Side chain by side chain: a minibinder for an OmpR family regulator

The target is a DNA-binding response regulator of the OmpR family from Pseudorhizobium, possibly a single domain of it.

Target sequence: METRREKIDTTFAGKAVLVVEDEYLVASMITDAFEDAGADIVGPVSDLRMALDLLNNERIRVDAATLDVKLGGEDVFPLAERLAEEGIPFVFLTGYECHFLPERFQGSPCLSKPFEPEEVVEALRPHLKTAAPV

Starting minibinder: SMSKRQKRLLELVKHPEFQRLMEEMKKKSRDVFKKVMEIIEEVMKDAGDEVVEKALKRLRELPAKVKGKDPDATFVIIMLKWVLKKK

A model of the two together, with the target as the first chain:
């Protein structure tokens, strides 16, 4: 008998999520939410160069990312371009309205602060391939 | 003698990021600020499961007028729920 209470969502099982956020409490909430969803965390990192260095490291797999638009006074968009080139899904997190994103990113997933940490997970979930059942 | 929940709550309350949010909430939503302070004080006295569950229910039920009108208060409520729902 392998009766399960309800369908268990395994979308994030075995997935590595890069968290790019410069506010400690916000990064901590996001990390906890993805870990609760079954993901492994890359980072969190608070600056663009560190995030790019992680992507350049061939020993580190990144399956998805959360991108704080305001990152210590730098734009996150070069990182978003790199992720898009590699086919890695991501979600923008912004203290502004999402329609202020550059036009090229207007179709990208985006959440305005304040957000529930579970909303971040749910914004990214549809863009990940479901892991095989275990 | 402090529980894990009380230690986490104290760390949150002392964090400068959280303190700034509380100060802004106090200016804009004073009645919500008072209720939040009551919740923090109750958990700091007794972090047993019944007290914490009651606190979480109160945080979920704070007036809807806060959401969308006072983003600082909204984030305070979110951060408190995050800290308290961990064992």
């Amino acid at each position: 008998m392998e009766t399960r209470r309800e369908k268990i969502d395994t979308t994030f099982a075995g997935k590595a999520v890069l968290v790019v956020e410069d506010e400690y409490l916000v990064a901590s909430m996001i990390t906890d939410a993805f870990e609760d969803a079954g993901a492994d965390i890359v980072g969190p990192v608070s600056d663009l160069r560190m995030a790019l260095d992680l992507l350049n490291n061939e020993r580190i797999r990144v399956d998805a990312a959360t991108l704080d638009v305001k990152l210590g006074g730098e734009d996150v968009f070069p990182l978003a371009e790199r992720l898009a080139e590699e086919g890695i899904p991501f979600v923008f997190l912004t203290g502004y309205e999402c329609h202020f994103l550059p036009e090229r990113f207007q179709g990208s997933p985006c959440l305005s602060k304040p957000f529930e940490p579970e909303e971040v997970v749910e914004a990214l979930r549809p863009h990940l391939k479901t892991a095989a059942p275990v | 003698s402090m529980s894990k929940r009380q230690k986490r709550l104290l760390e949150l309350v002392k964090h400068p990021e959280f303190q700034r949010l509380m100060e802004e909430m106090k200016k804009k939503s004073r009645d919500v600020f008072k209720k939040v302070m009551e919740i923090i004080e109750e958990v700091m006295k007794d972090a047993g499961d019944e007290v914490v569950e009651k606190a979480l229910k109160r945080l979920r039920e704070l007036p809807a007028k806060v959401k969308g009108k006072d983003p600082d208060a909204t984030f305070v409520i979110i951060m408190l729920k995050w800290v308290l729902k961990k064992k």

Every structure and binding outcome here is a computational prediction, and none comes from an assay.

Q: What happens with the edit Lys86 to Met, in the loop at the binder's C-terminal end?

A: The mutant ranks far lower than the start, which remains the running best. Lys86 forms a salt bridge with the target's Asp36, which uncharged methionine cannot do. The mutant cannot be placed reliably on the target, so it is unclear whether that loss explains the drop.

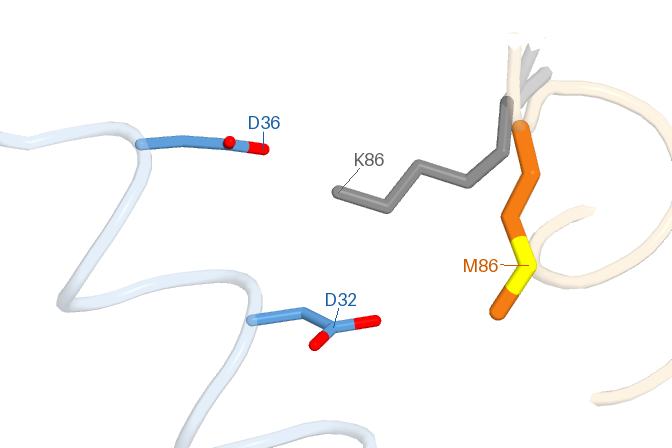
Binder Lys86 to Met, with the old side chain in gray, the new one in orange and the target's Asp32 and Asp36 in blue. In every panel, a dashed line is a polar contact in that particular model; the text follows the consensus of the predictions, so the two can differ.

Q: How does Lys81 to Arg, in the binder's fifth helix, fare?

A: It ranks about level with the running best and is not kept. Both side chains are long and positive, and both form a salt bridge with the target's Glu116, so either seems to serve. Binder Glu17 also gains a contact with target Tyr24, to no evident benefit.

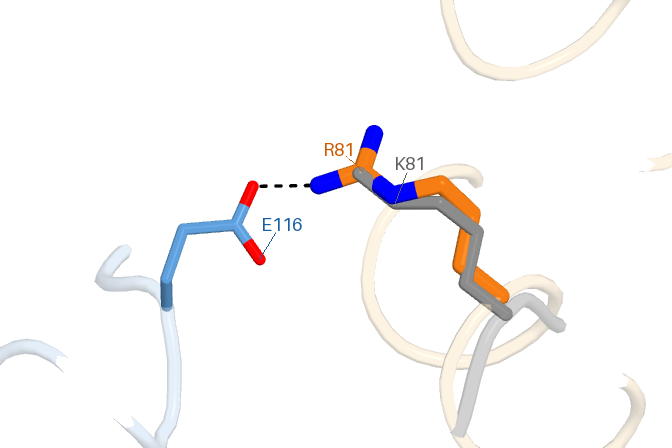
Binder Lys81 to Arg, beside the target's Glu116.

Q: What about Ile78 to Trp, in the same helix?

A: By the model, this mutant is far less likely to bind. Ile78 rests against the target's Met29 and Glu116, whereas the tryptophan version has no dependable bound arrangement. The double ring may be too large for the space, though no new contacts are available to confirm that. Isoleucine stays.

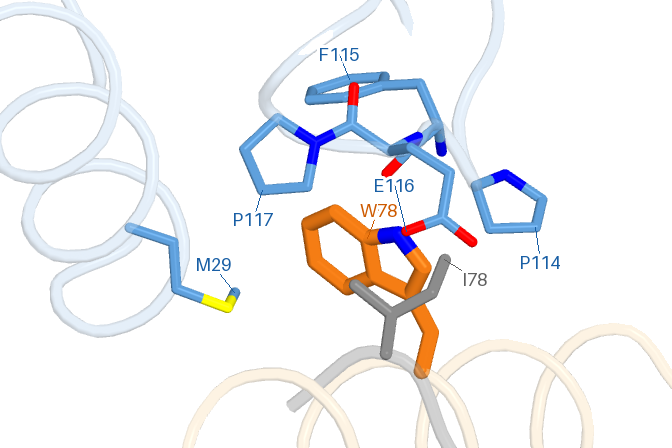
Binder Ile78 to Trp, with the target's Met29 and Pro114 through Pro117.

Q: Where does Glu17 to Gln, in the binder's second helix, rank?

A: About the same as the running best, so glutamate stays. The similarly shaped glutamine keeps the hydrogen bond to the backbone of target Leu25, while its packing shifts from that residue to target Glu23. This suggests the negative charge is dispensable. The bridge from binder Lys86 to target Asp36 also disappears, so its loss alone probably does not account for the Lys86 to Met result.

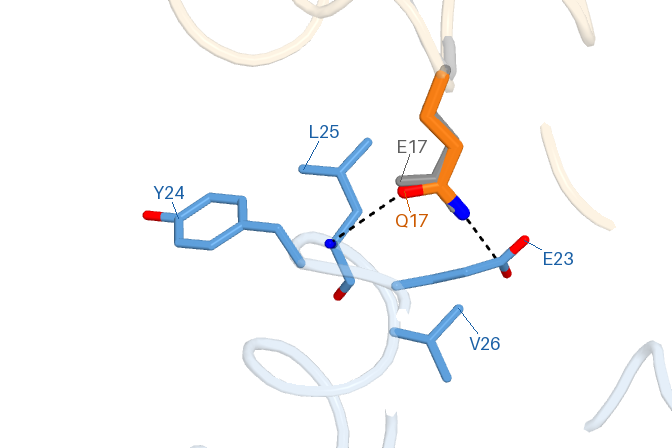
Binder Glu17 to Gln, with the target's Glu23, Tyr24, Leu25 and Val26.

Q: What does Pro63 to Gln do in the binder's fourth helix?

A: The mutant ranks higher and becomes the running best. Proline makes no lasting contact with the target, but glutamine reaches its Glu116 and forms a hydrogen bond. An amide is a good donor for a carboxylate, which plausibly explains the gain. Removing a proline may also ease strain in the helix.

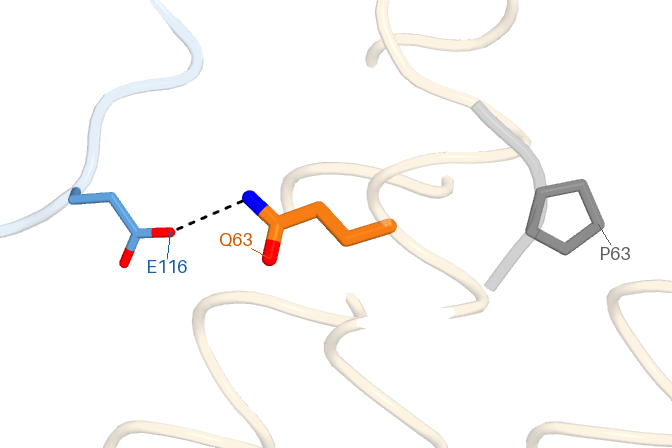
Binder Pro63 to Gln near the target's Glu116, with the old binder laid onto the new pose.

Q: With Gln63 in place, what comes of pairing Leu21 to Tyr, in the binder's second helix, with Phe75 to Tyr, in its fifth?

A: The double mutant is far more likely to bind, by the model, and both edits carry forward. Leu21 has no regular partner, while Tyr21 brings a hydroxyl group and hydrogen bonds to the target's Glu23. Tyr75 keeps phenylalanine's packing against target Val26, Met29 and Pro114 and adds Lys113. Binder Glu17 also picks up target Tyr24. Either edit could be helping, and this comparison cannot divide the credit.

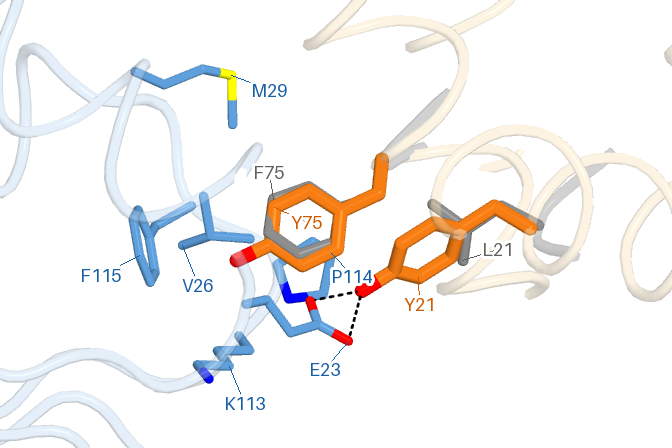
Binder Leu21 to Tyr and Phe75 to Tyr, with the target's Glu23, Val26, Met29 and Lys113 through Phe115.

Q: How does the binder respond to Tyr75 to Trp?

A: It ranks higher, and Trp75 joins the running best. Tryptophan retains the contacts with the target's Val26, Met29, Lys113 and Pro114 and extends to Phe115. These residues form a largely nonpolar patch spanning a helix and a loop, and the broader ring probably covers it more fully.

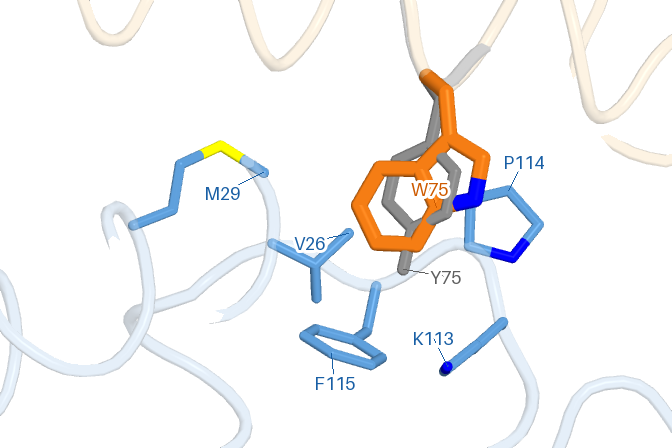
Binder Tyr75 to Trp, among the target's Val26, Met29, Lys113, Pro114 and Phe115.

Q: What follows from Ile78 to Phe, a turn further along the binder's fifth helix?

A: The mutant ranks lower and is set aside. Phenylalanine still meets the target's Glu116 and adds Pro114 and Phe115, but it gives up Met29. The hydrogen bond between binder Gln63 and target Glu116 goes too. Together with the tryptophan result at this position, that suggests an aromatic ring fits poorly here, even when it finds new neighbors.

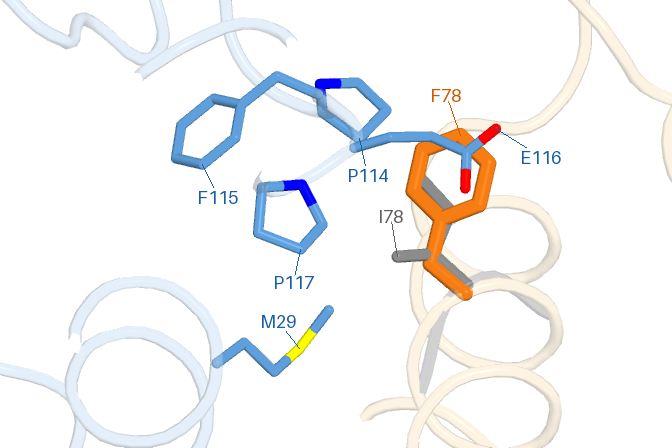
Binder Ile78 to Phe, with the target's Met29, Pro114, Phe115 and Glu116.

Q: And Ile78 to Pro?

A: It ranks far lower, so Ile78 stays. Where isoleucine sits against the target's Met29 and Glu116, proline only grazes them and Phe115. Nearby packing shifts as well: binder Pro71 loses target Pro114, binder Met79 trades target Met29 for Val26, and binder Lys86 comes against target Asp32. Proline is short and lacks the backbone NH that a helix relies on, so it likely both underfills the site and distorts the fifth helix.

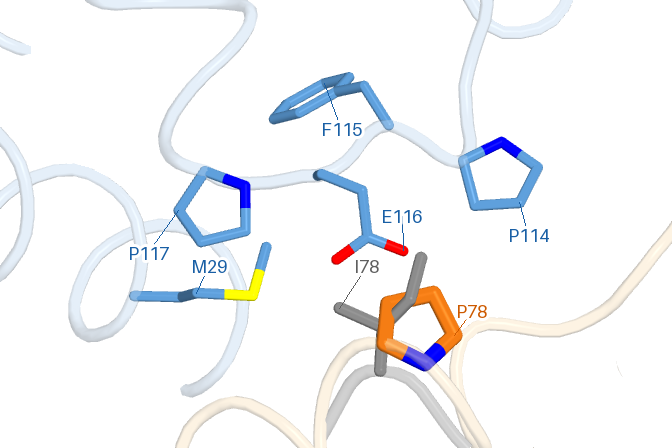
Binder Ile78 to Pro, with the target's Met29, Phe115 and Glu116.

Q: What is the effect of reversing a charge in the binder's second helix, with Glu17 to Lys?

A: The model makes this mutant far less likely to bind, and it is dropped. In the running best, Glu17 lies against the target's Glu23, Tyr24 and Leu25 and hydrogen bonds to the backbone of Tyr24 and Leu25. It sits close to the like charge of Glu23, so lysine might look attractive. Yet lysine keeps only the packing on Glu23, and its side chain cannot accept hydrogen bonds. Those backbone bonds apparently outweigh any repulsion, and a new contact between binder Ile78 and target Pro114 does not compensate.

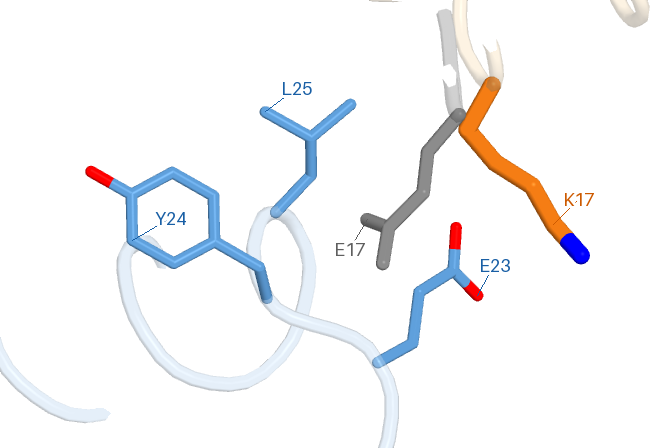
Binder Glu17 to Lys, with the target's Glu23, Tyr24 and Leu25.

Q: How does Met79 to Ile, in the binder's fifth helix, compare?

A: It ranks lower than the running best, which keeps its methionine. Met79 nestles against the target's Leu25 and Met29, while isoleucine hardly reaches them. Both side chains are hydrophobic, so shape is the likely difference: methionine is long and flexible, and isoleucine branches close to the backbone.

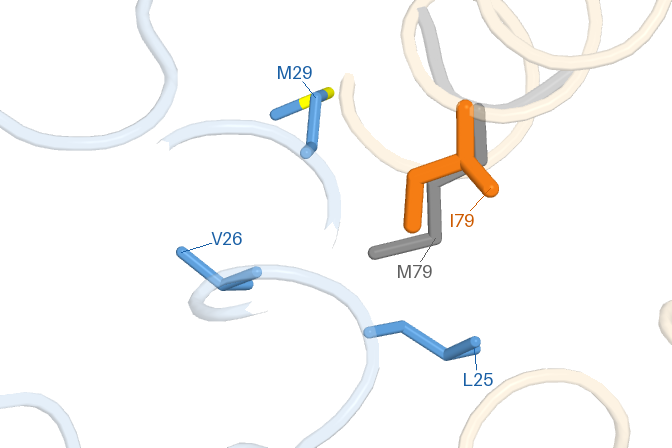
Binder Met79 to Ile, with the target's Leu25, Val26 and Met29.

Q: What happens when Glu17 to His and Tyr21 to Ile come together in the binder's second helix?

A: The mutant is less likely to bind, by the model, and neither edit is kept. His17 touches the target's Glu23 and Leu25 but loses Tyr24 and the backbone hydrogen bonds. Ile21 has no hydroxyl to offer target Glu23 and finds no other consistent contact. Lost hydrogen bonding is a reasonable explanation, though each edit's share is unknown.

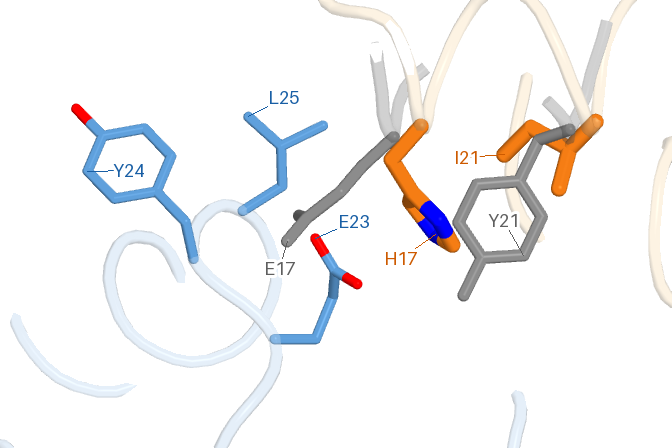
Binder Glu17 to His and Tyr21 to Ile, with the target's Glu23, Tyr24 and Leu25.

Q: What about Pro71 to Val together with Trp75 to Val, both in the binder's fifth helix?

A: This pair ranks lower, leaving the running best unchanged. Val71 meets the target's Pro114, as proline does. Val75 merely brushes Pro114 and leaves behind target Val26, Met29, Lys113 and Phe115. The contacts point to the missing ring as the likelier cause, but neither edit is tested alone.

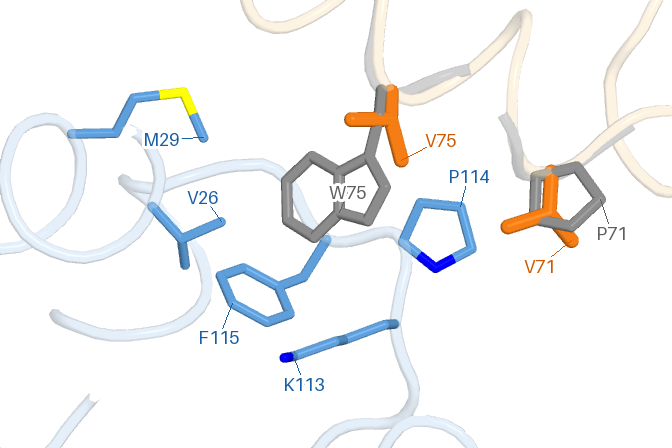
Binder Pro71 to Val and Trp75 to Val, with the target's Val26, Met29 and Lys113 through Phe115.

Q: Where does Lys54 to Glu, in the binder's fourth helix, land?

A: The mutant is about as likely to bind as the running best, by the model, and is not adopted. Neither side chain keeps up any contact with the target, which is presumably why reversing the charge matters so little.

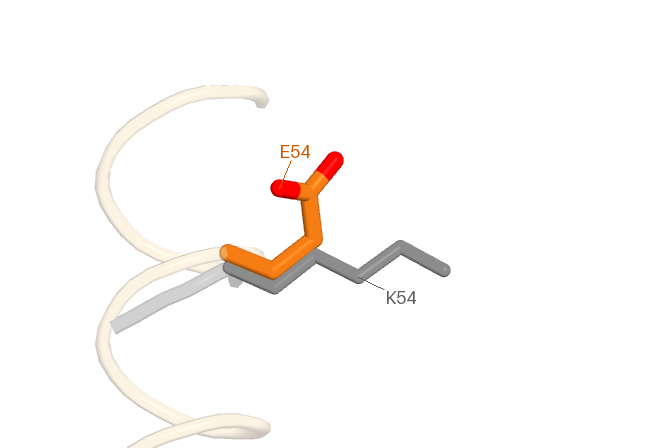
Binder Lys54 to Glu, with no target residue close enough to draw.

Q: What does Tyr21 to Val do in the binder's second helix?

A: The mutant ranks lower, so tyrosine stays. Short, nonpolar valine loses the hydrogen bond to the target's Glu23 and makes nothing in its place. Because this edit stands alone, it supports a contribution from Tyr21 itself, probably through that bond.

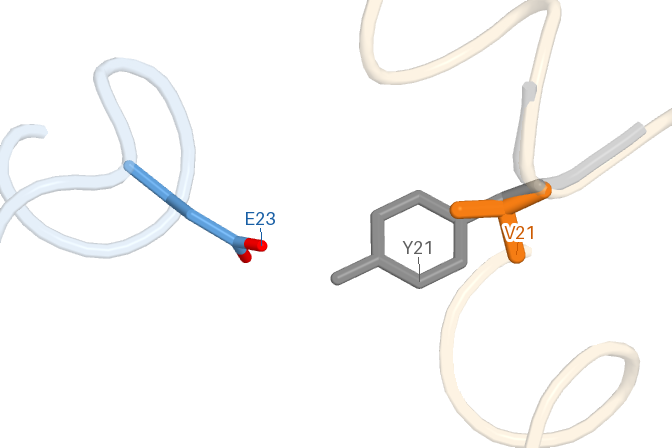
Binder Tyr21 to Val, with the target's Glu23.

Q: How does Glu17 to Val, in the same helix, fare?

A: It ranks lower and is not kept. Valine still packs against the target's Leu25, but loses Glu23, Tyr24 and the backbone hydrogen bonds. The variants at this position fit one reading: glutamine keeps a backbone bond and holds level in an earlier design, while the mutants carrying lysine, histidine or valine lack one and fall.

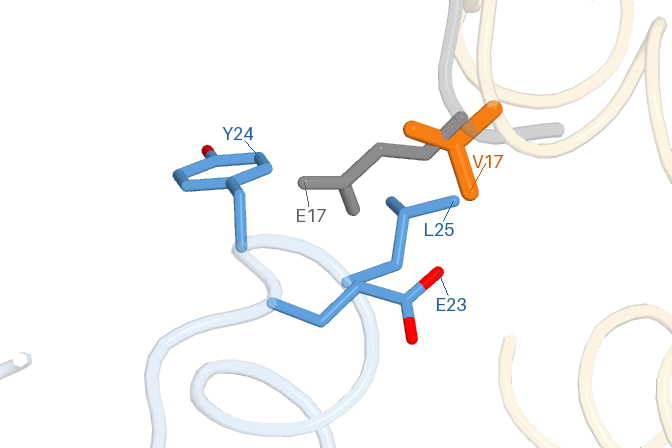
Binder Glu17 to Val, with the target's Glu23, Tyr24 and Leu25.

The best design overall differs from the start by Leu21 to Tyr, Pro63 to Gln and Phe75 to Trp. It ranks far higher than the start, and its interface is predicted with confidence.

Final sequence: SMSKRQKRLLELVKHPEFQRYMEEMKKKSRDVFKKVMEIIEEVMKDAGDEVVEKALKRLRELQAKVKGKDPDATWVIIMLKWVLKKK

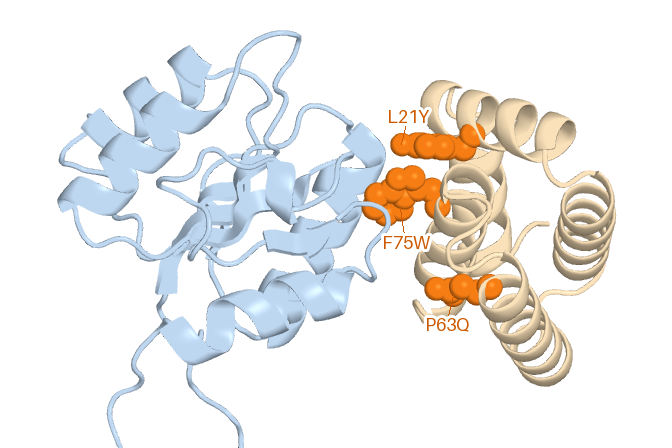
The whole final complex, with the target in pale blue, the binder in pale orange and the side chains that differ from the start as orange spheres.

Against this target, the predictions favor a closely fitted hydrophobic center on the binder's fifth helix. Position 75 does best with a large aromatic, tryptophan, spanning the target's Val26, Met29 and Lys113 through Phe115. Position 78 suits compact isoleucine, and position 79 suits methionine, with its reach to target Leu25 and Met29. Binder Pro71 and Thr74 lie on target Pro114, binder Trp82 on target Ser28, Met29 and Asp32, and binder Leu12 and His15 on target Leu25, though none of these is probed on its own.

Around that center, the predictions favor well-placed polar groups: an acceptor such as glutamate at binder position 17 for the backbone of target Tyr24 and Leu25, tyrosine at 21 for target Glu23, and glutamine at 63 for target Glu116. Positive side chains meet the acidic rim, with binder Arg20, Lys81 and Lys86 bridging to target Glu23, Glu116 and Asp32, respectively, in the final design.

In the binder, the predictions disfavor aromatic rings or proline at 78, methionine at 86, and short, branched side chains at 21, 79 and probably 75. They also disfavor lysine or valine at 17, where bonding to the target's backbone appears to matter more than complementing the nearest charge.